Editing an antibody Fv against a bacterial FCP1 homology domain-containing protein

The target, a bacterial FCP1 homology domain-containing protein (residues unprefixed): MKNREWHKEKIVSIDFDGVLSQYNGWEGEDITGKPIIGAKDFILRLIESGYKPVVFTTRNPELISSWLNEFGFPDIEVTNTKYPSLVYIDDRCVKFDGDFSKLDSDLKDYDVYWRKKDNRIFDSLKDSKK

The starting Fv (heavy chain H: and light chain L:, each numbered sequentially): VH: EVQLQQSGPELVQPGASVKISCKTSGYGLAKQDKHWVKQSHGKSLEWIGGINFKTSETSYKQSFKDKATLTVDKSSSTAYMELNSLTSEDSAVYYCATAAFQYWGQGTLVTVSA VL: DILLTQSPAILSVSPGERVSFSCRASQSVDFKLHWFQQRINGSPRLLIEYADQLVSGIPSRFSGSGSGTDFTLTINSVESEDIADYYCQQLYKKPYTFGSGTKLEIK

All structures and binding effects here were predicted, and none was measured.

The first step was H:p.Ala99Asn + H:p.Ala100Tyr. Of the two, the starting design and this variant, the better predicted binder was the starting design, by far. Both CDR-H3 alanines had lightly brushed the target stretch from Asn69 to Gly72. The variant could not be placed reliably, so crowding by the larger side chains was only a guess. The starting design remained the parent sequence.

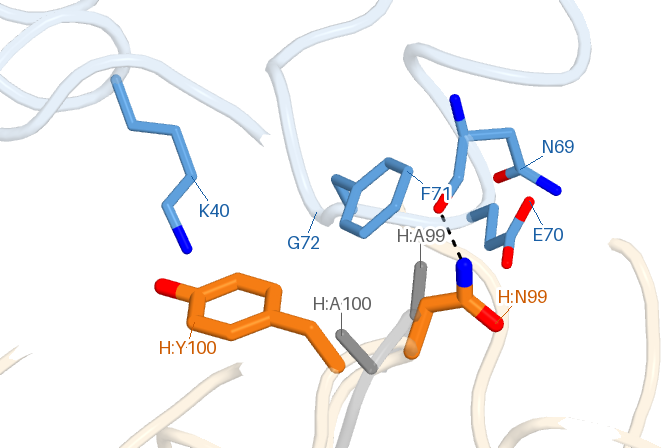
H:p.Ala99Asn + H:p.Ala100Tyr near Asn69 to Gly72, with old side chains gray, new ones orange and target residues blue. In every panel, a dashed line is a polar contact in that particular model; the text counts only contacts that most of the models share.

Under H:p.Lys31His + L:p.Tyr50Phe, predicted affinity moved upward. H:Lys31 had only grazed Asp75, and the histidine made no lasting contact. L:Phe50 gave up the tyrosine's hydrogen bond to the Glu70 backbone but stayed against Phe71, where H:Ala100 now packed too. Snugger nonpolar packing may have helped, though neither edit was tested alone. Both were carried forward.

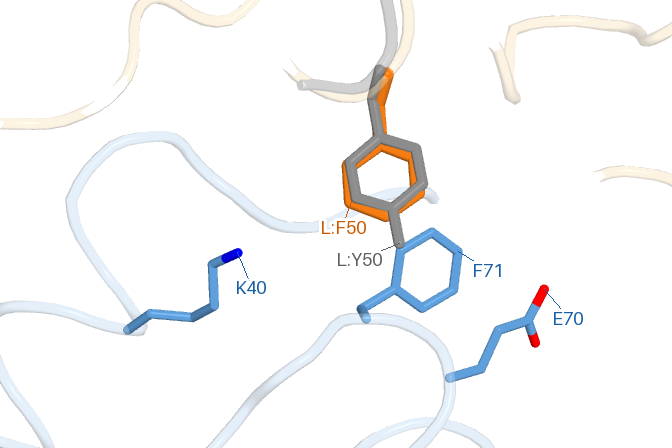
L:p.Tyr50Phe with Lys40, Glu70 and Phe71.

Should H:p.Ala100Asn + L:p.Asp52Trp be made, the prediction ran, recognition of the target would deteriorate sharply. H:Asn100 still lay against Phe71 and also reached Gly72. The tryptophan, however, could not replace the salt bridge from L:Asp52 to Lys34, and L:Gln53 lost its hydrogen bond to the Pro35 backbone. The extra bulk apparently did not repay those polar losses, and the pair was dropped.

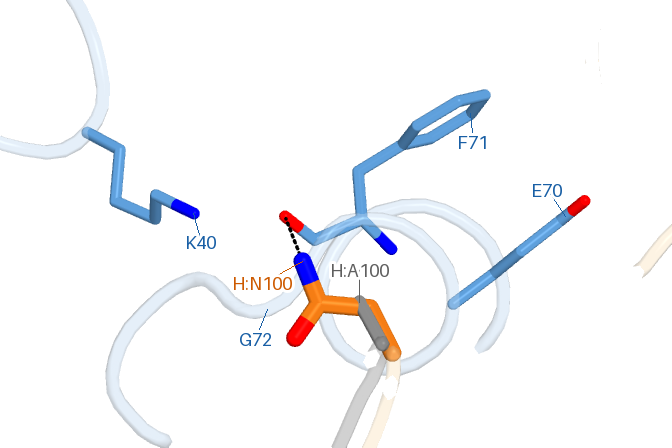
H:p.Ala100Asn with Glu70, Phe71 and Gly72.

Between the parent sequence and the H:p.Gly26Tyr + H:p.Gln32Met + H:p.Ala99Asn variant, the better modelled binder was the variant. H:Tyr26 met Glu48, where the glycine had made no stable contact, and the backbones of H:Tyr27 and H:Gly28 hydrogen-bonded to that glutamate. H:Met32 exchanged the glutamine's bonds to the Gly72 and Phe73 backbone for packing on Gly72 and Pro74, while H:Asn99 bonded to both the side chain and backbone of Asn69.

These gains seemingly outweighed the contacts lost from H:Gly28 to Asp75, H:Leu29 to Pro74 and H:Asp33 to Asn69. All three edits were kept. Since asparagine was accommodated here, H:Tyr100 became the likelier culprit in the first step.

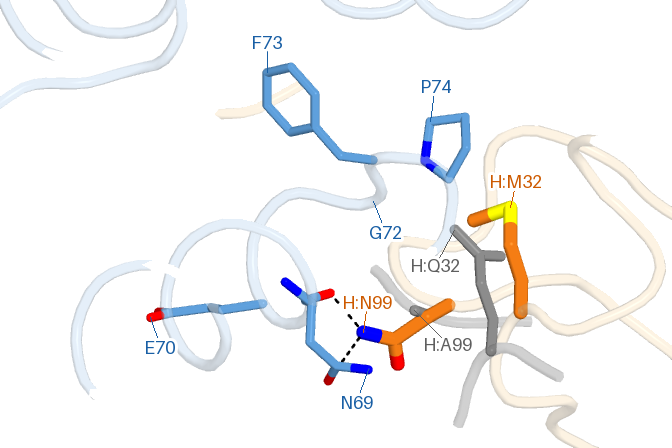
H:p.Gln32Met + H:p.Ala99Asn with Asn69, Gly72, Phe73 and Pro74.

With H:p.Lys54Val + H:p.Ala100Leu + L:p.Phe31Thr, computed affinity fell steeply. No dependable pose emerged, leaving only the old contacts to reason from. Valine could not reproduce the salt bridge from H:Lys54 to Asp75, and threonine lacked the ring that L:Phe31 had laid against Lys34 and Phe71. Enlarging H:Ala100 had again accompanied a loss. The parent sequence stood.

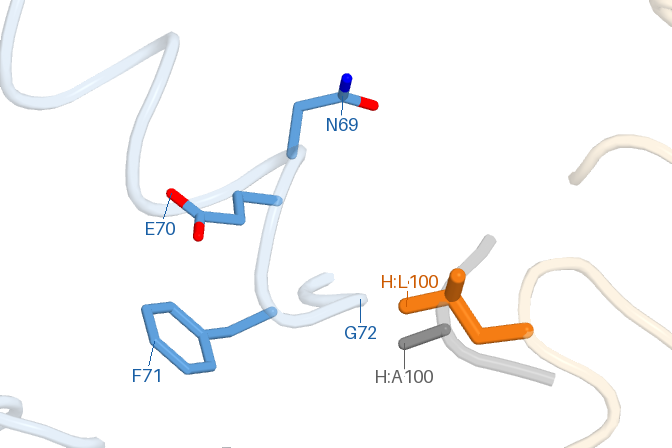
H:p.Ala100Leu beside the stretch from Asn69 to Gly72.

Were H:p.Gln102Asn + L:p.Phe50Leu made, recognition was expected to continue essentially unaltered. H:Asn102 hydrogen-bonded to Lys40, which the glutamine only skimmed in this parent sequence. L:Leu50 retained the backbone bond to Lys34 and the packing on Phe71, and added Pro35. An aliphatic side chain thus seemed able to stand in for the ring, but neither edit was adopted.

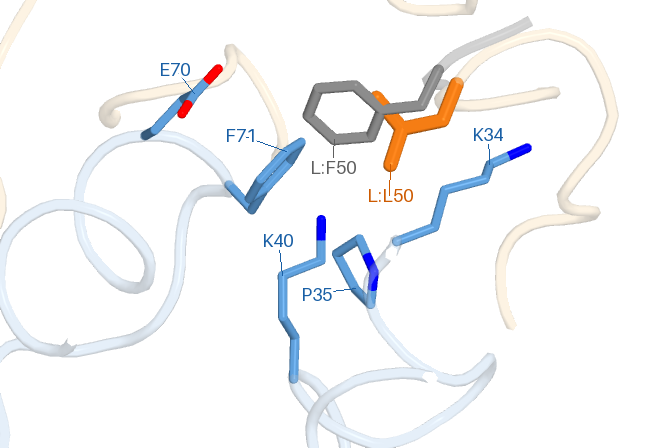
L:p.Phe50Leu with Lys34, Pro35 and Phe71.

The next step was H:p.Lys54Tyr + H:p.Tyr103Met + L:p.Phe31Trp. Of the two designs, the parent sequence was much the better predicted binder, and it stayed. L:Trp31 extended the old ring's contacts to Gly33 and Pro35. But H:Tyr54 touched Asp75 without a salt bridge, H:Met103 lost the tyrosine's hold on Leu44, and both CDR-H1 backbone bonds to Glu48 disappeared. Those losses probably outweighed new side-chain bonds to Glu48 and Lys40.

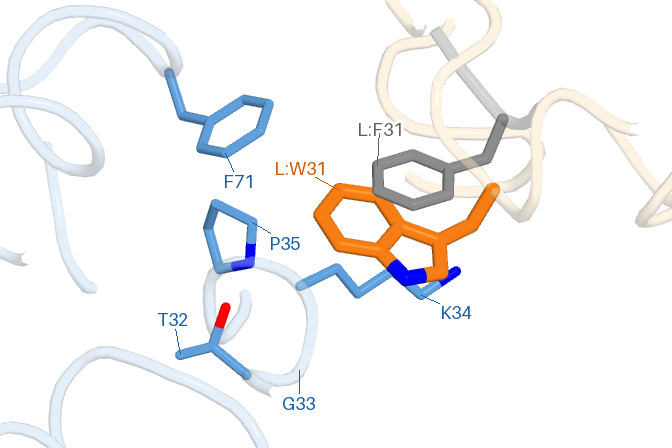
L:p.Phe31Trp with Gly33, Lys34, Pro35 and Phe71.

Under H:p.Gly28Ile + L:p.Phe31Leu + L:p.Ser56Thr, modelled affinity dropped a long way. H:Ile28 found hydrophobic company in Leu44, Ile47 and Pro74, yet the backbone bonds to Glu48 went, as though the added side chain had displaced its loop. L:Leu31 lost Phe71 and scarcely reached Lys34, while L:Thr56 grazed Asp41 as the serine had. Nothing was retained.

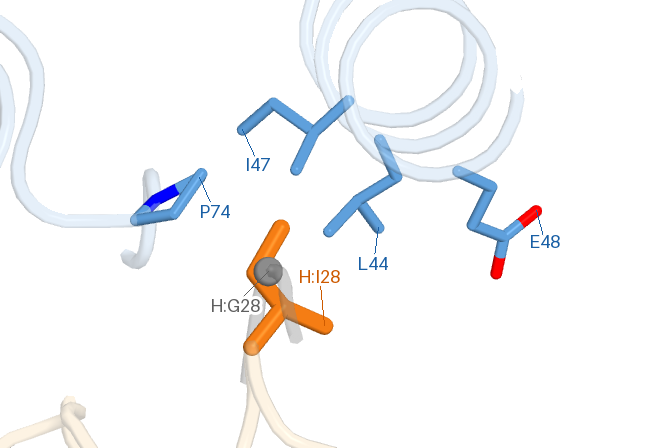
H:p.Gly28Ile with Leu44, Ile47, Glu48 and Pro74.

Should H:p.Lys54Ala + L:p.Gln53Glu be made, recognition was predicted to deteriorate. Alanine removed the salt bridge to Asp75. L:Glu53 lost the glutamine's packing on Ile37 and its bond to the Pro35 backbone, plausibly because a carboxylate cannot donate a hydrogen bond to a carbonyl as an amide can. Both edits were set aside.

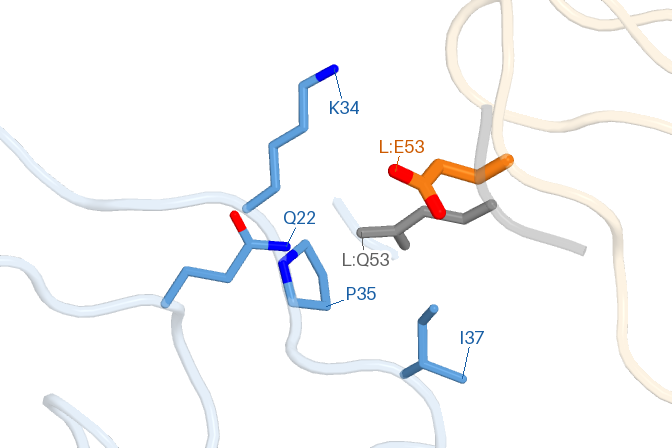
L:p.Gln53Glu with Lys34, Pro35 and Ile37.

Of the parent sequence and the H:p.Asn99Asp + L:p.Glu49Val + L:p.Asp52Ser variant, the better computed binder was the parent sequence, by a wide margin. The discarded variant had no trustworthy pose to explain this. It did lack the acidic partners of both Lys40 and Lys34, as well as the amide that had bonded to Asn69, and any of these could have mattered.

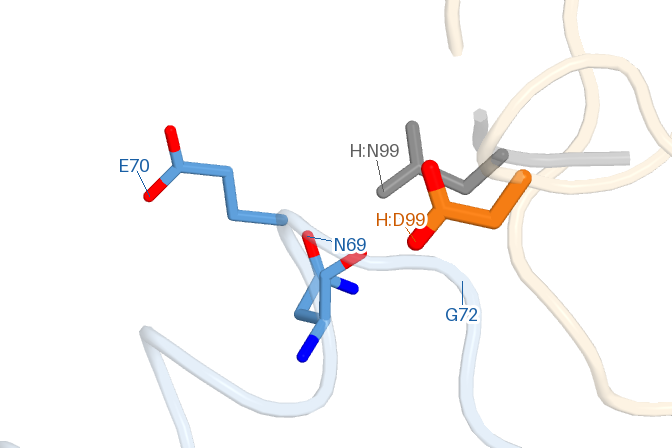
H:p.Asn99Asp, overlaid on the pose of the parent sequence, with Asn69, Glu70 and Gly72.

With H:p.His31Arg + H:p.Phe53Tyr + H:p.Lys54Arg, predicted affinity rose. Where the histidine had hardly met Asp75, H:Arg31 formed a salt bridge and hydrogen bonds to its backbone. H:Tyr53 brought a previously idle position against the same aspartate, and H:Arg54 packed there without the lysine's salt bridge. Elsewhere, H:Met32 shifted from Gly72 to Leu44, and H:Asn99 gained a bond to the Phe73 backbone. Fuller engagement of Asp75 was a likely reason for the gain, and all three edits entered the parent sequence.

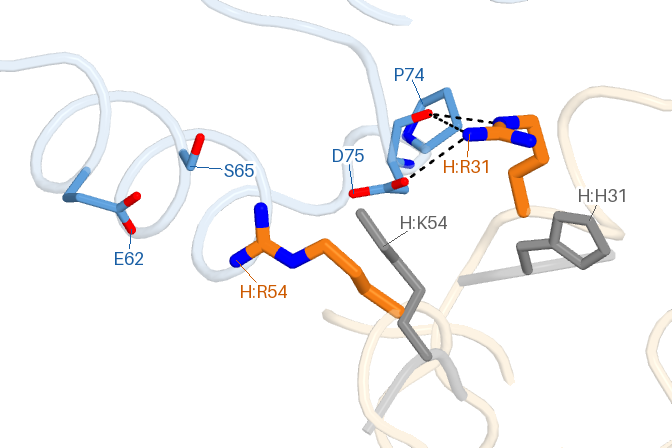
H:p.His31Arg + H:p.Lys54Arg with Glu62, Ser65, Pro74 and Asp75.

Were H:p.Arg31Ile + H:p.Asn99Trp + L:p.Ser56Gly made, recognition was expected to worsen greatly. H:Ile31 offered Asp75 only packing in place of the arginine's polar bonds, and H:Tyr53 and H:Arg54 let go of it. H:Trp99 kept a bond to the backbone of Asn69 but not Phe73, and glycine removed the bond L:Ser56 had by then made to Asp41. Greasier contacts seemed a poor substitute for this network, and the edits were dropped.

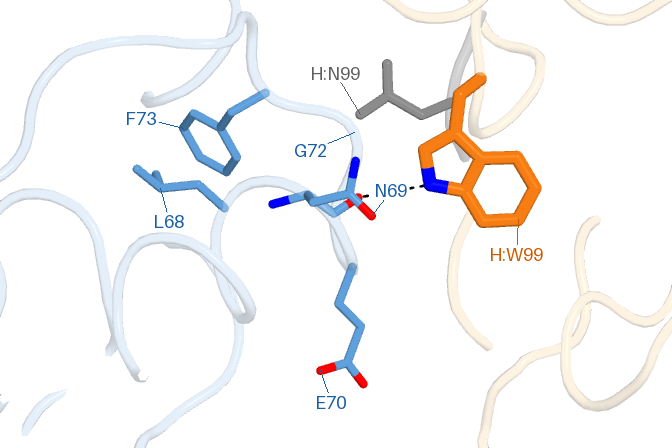
H:p.Asn99Trp with Leu68, Asn69, Gly72 and Phe73.

Between the parent sequence and the L:p.Glu49Arg + L:p.Phe50Tyr variant, the far better predicted binder was the parent sequence, which stood. The framework residue L:Glu49 had paired with Lys40, whereas arginine set a positive charge beside it, presumably a repulsive one. L:Tyr50 stayed on Phe71 but lost the backbone bond to Lys34, and L:Ser56 released Asp41.

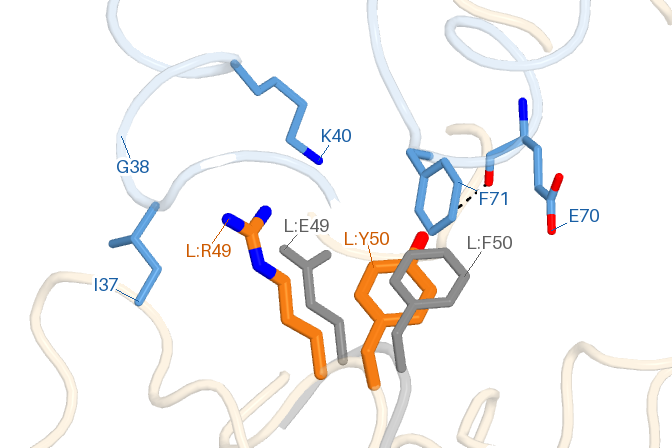
L:p.Glu49Arg + L:p.Phe50Tyr with Lys40, Glu70 and Phe71.

Under H:p.Tyr26Gly + H:p.Gln102Arg + L:p.Phe50Tyr, computed affinity moved downward. Glycine gave up the ring's packing on Glu48, and H:Arg102 lost the glutamine's hydrogen bond to Lys40, merely brushing Asp41. L:Tyr50 kept its position's contacts and recovered the bond to the Glu70 backbone, but that apparently fell short of compensating. None was carried forward.

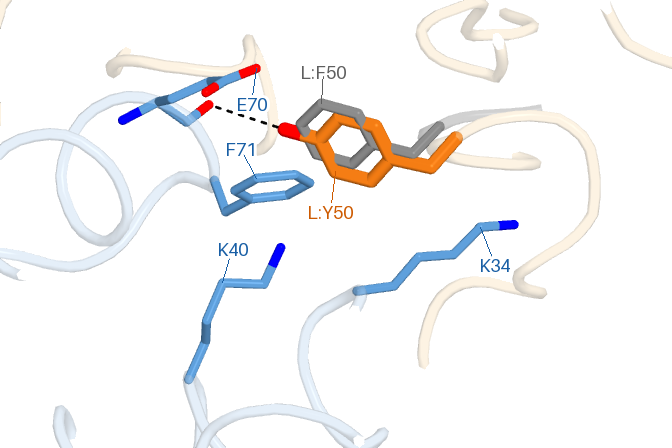
L:p.Phe50Tyr with Lys34, Glu70 and Phe71.

Should H:p.Gly28Tyr + H:p.Tyr53Arg be made, recognition was predicted to weaken. H:Tyr28 lay against Leu44, Ile47 and Glu48, but the loop's backbone bonds to Glu48 and the packing of H:Tyr26 were lost, much as with isoleucine's apparent displacement of that loop. H:Arg53, despite its complementary charge, abandoned Asp75. The parent sequence was unchanged.

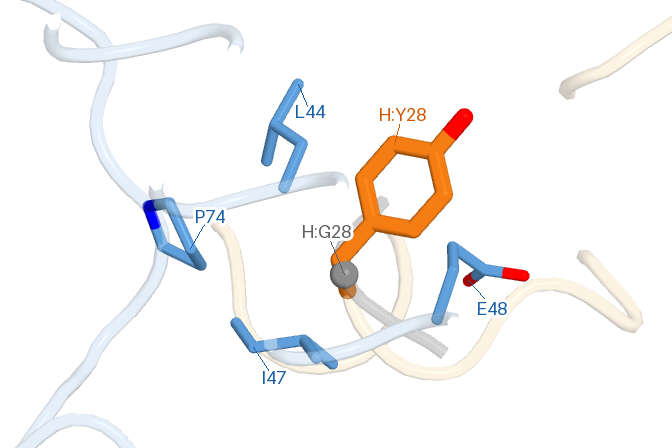
H:p.Gly28Tyr with Leu44, Ile47, Glu48 and Pro74.

The best design overall came from the eleventh step and was predicted to bind far better than the start, with a confidently modelled interface. It carried H:p.Gly26Tyr + H:p.Lys31Arg + H:p.Gln32Met + H:p.Phe53Tyr + H:p.Lys54Arg + H:p.Ala99Asn + L:p.Tyr50Phe.

Its sequence: VH: EVQLQQSGPELVQPGASVKISCKTSYYGLARMDKHWVKQSHGKSLEWIGGINYRTSETSYKQSFKDKATLTVDKSSSTAYMELNSLTSEDSAVYYCATNAFQYWGQGTLVTVSA VL: DILLTQSPAILSVSPGERVSFSCRASQSVDFKLHWFQQRINGSPRLLIEFADQLVSGIPSRFSGSGSGTDFTLTINSVESEDIADYYCQQLYKKPYTFGSGTKLEIK

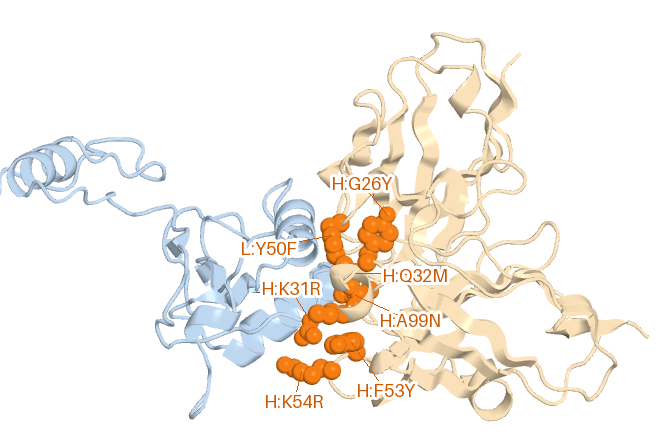
The whole final complex, with the target pale blue, the binder pale orange and side chains that differ from the start as orange spheres.

Because edits always came in groups, preferences at single positions remained inferences. On the heavy chain, the predictions favored surrounding Asp75 with basic and aromatic side chains (H:Arg31, H:Tyr53 and H:Arg54), and holding Glu48 with the H:Tyr26 ring and the backbone of H:Tyr27 and H:Gly28. They favored hydrophobic packing on Leu44 from H:Met32 and H:Tyr103, and the H:Asn99 amide at the backbone of Asn69 and Phe73.

On the light chain, they favored nonpolar cover for Phe71 from L:Phe31 and L:Phe50, with leucine apparently tolerated at the latter, and a donor for Pro35 at L:Gln53. Around these, L:Glu49 and L:Asp52 supplied acids for Lys40 and Lys34, while the unedited L:Lys32 paired with Glu70. The changes to avoid, on these predictions, were enlarging H:Gly28 or H:Ala100, replacing L:Phe31, putting positive charge beside Lys40, and trading a salt bridge or backbone hydrogen bond for bulk alone.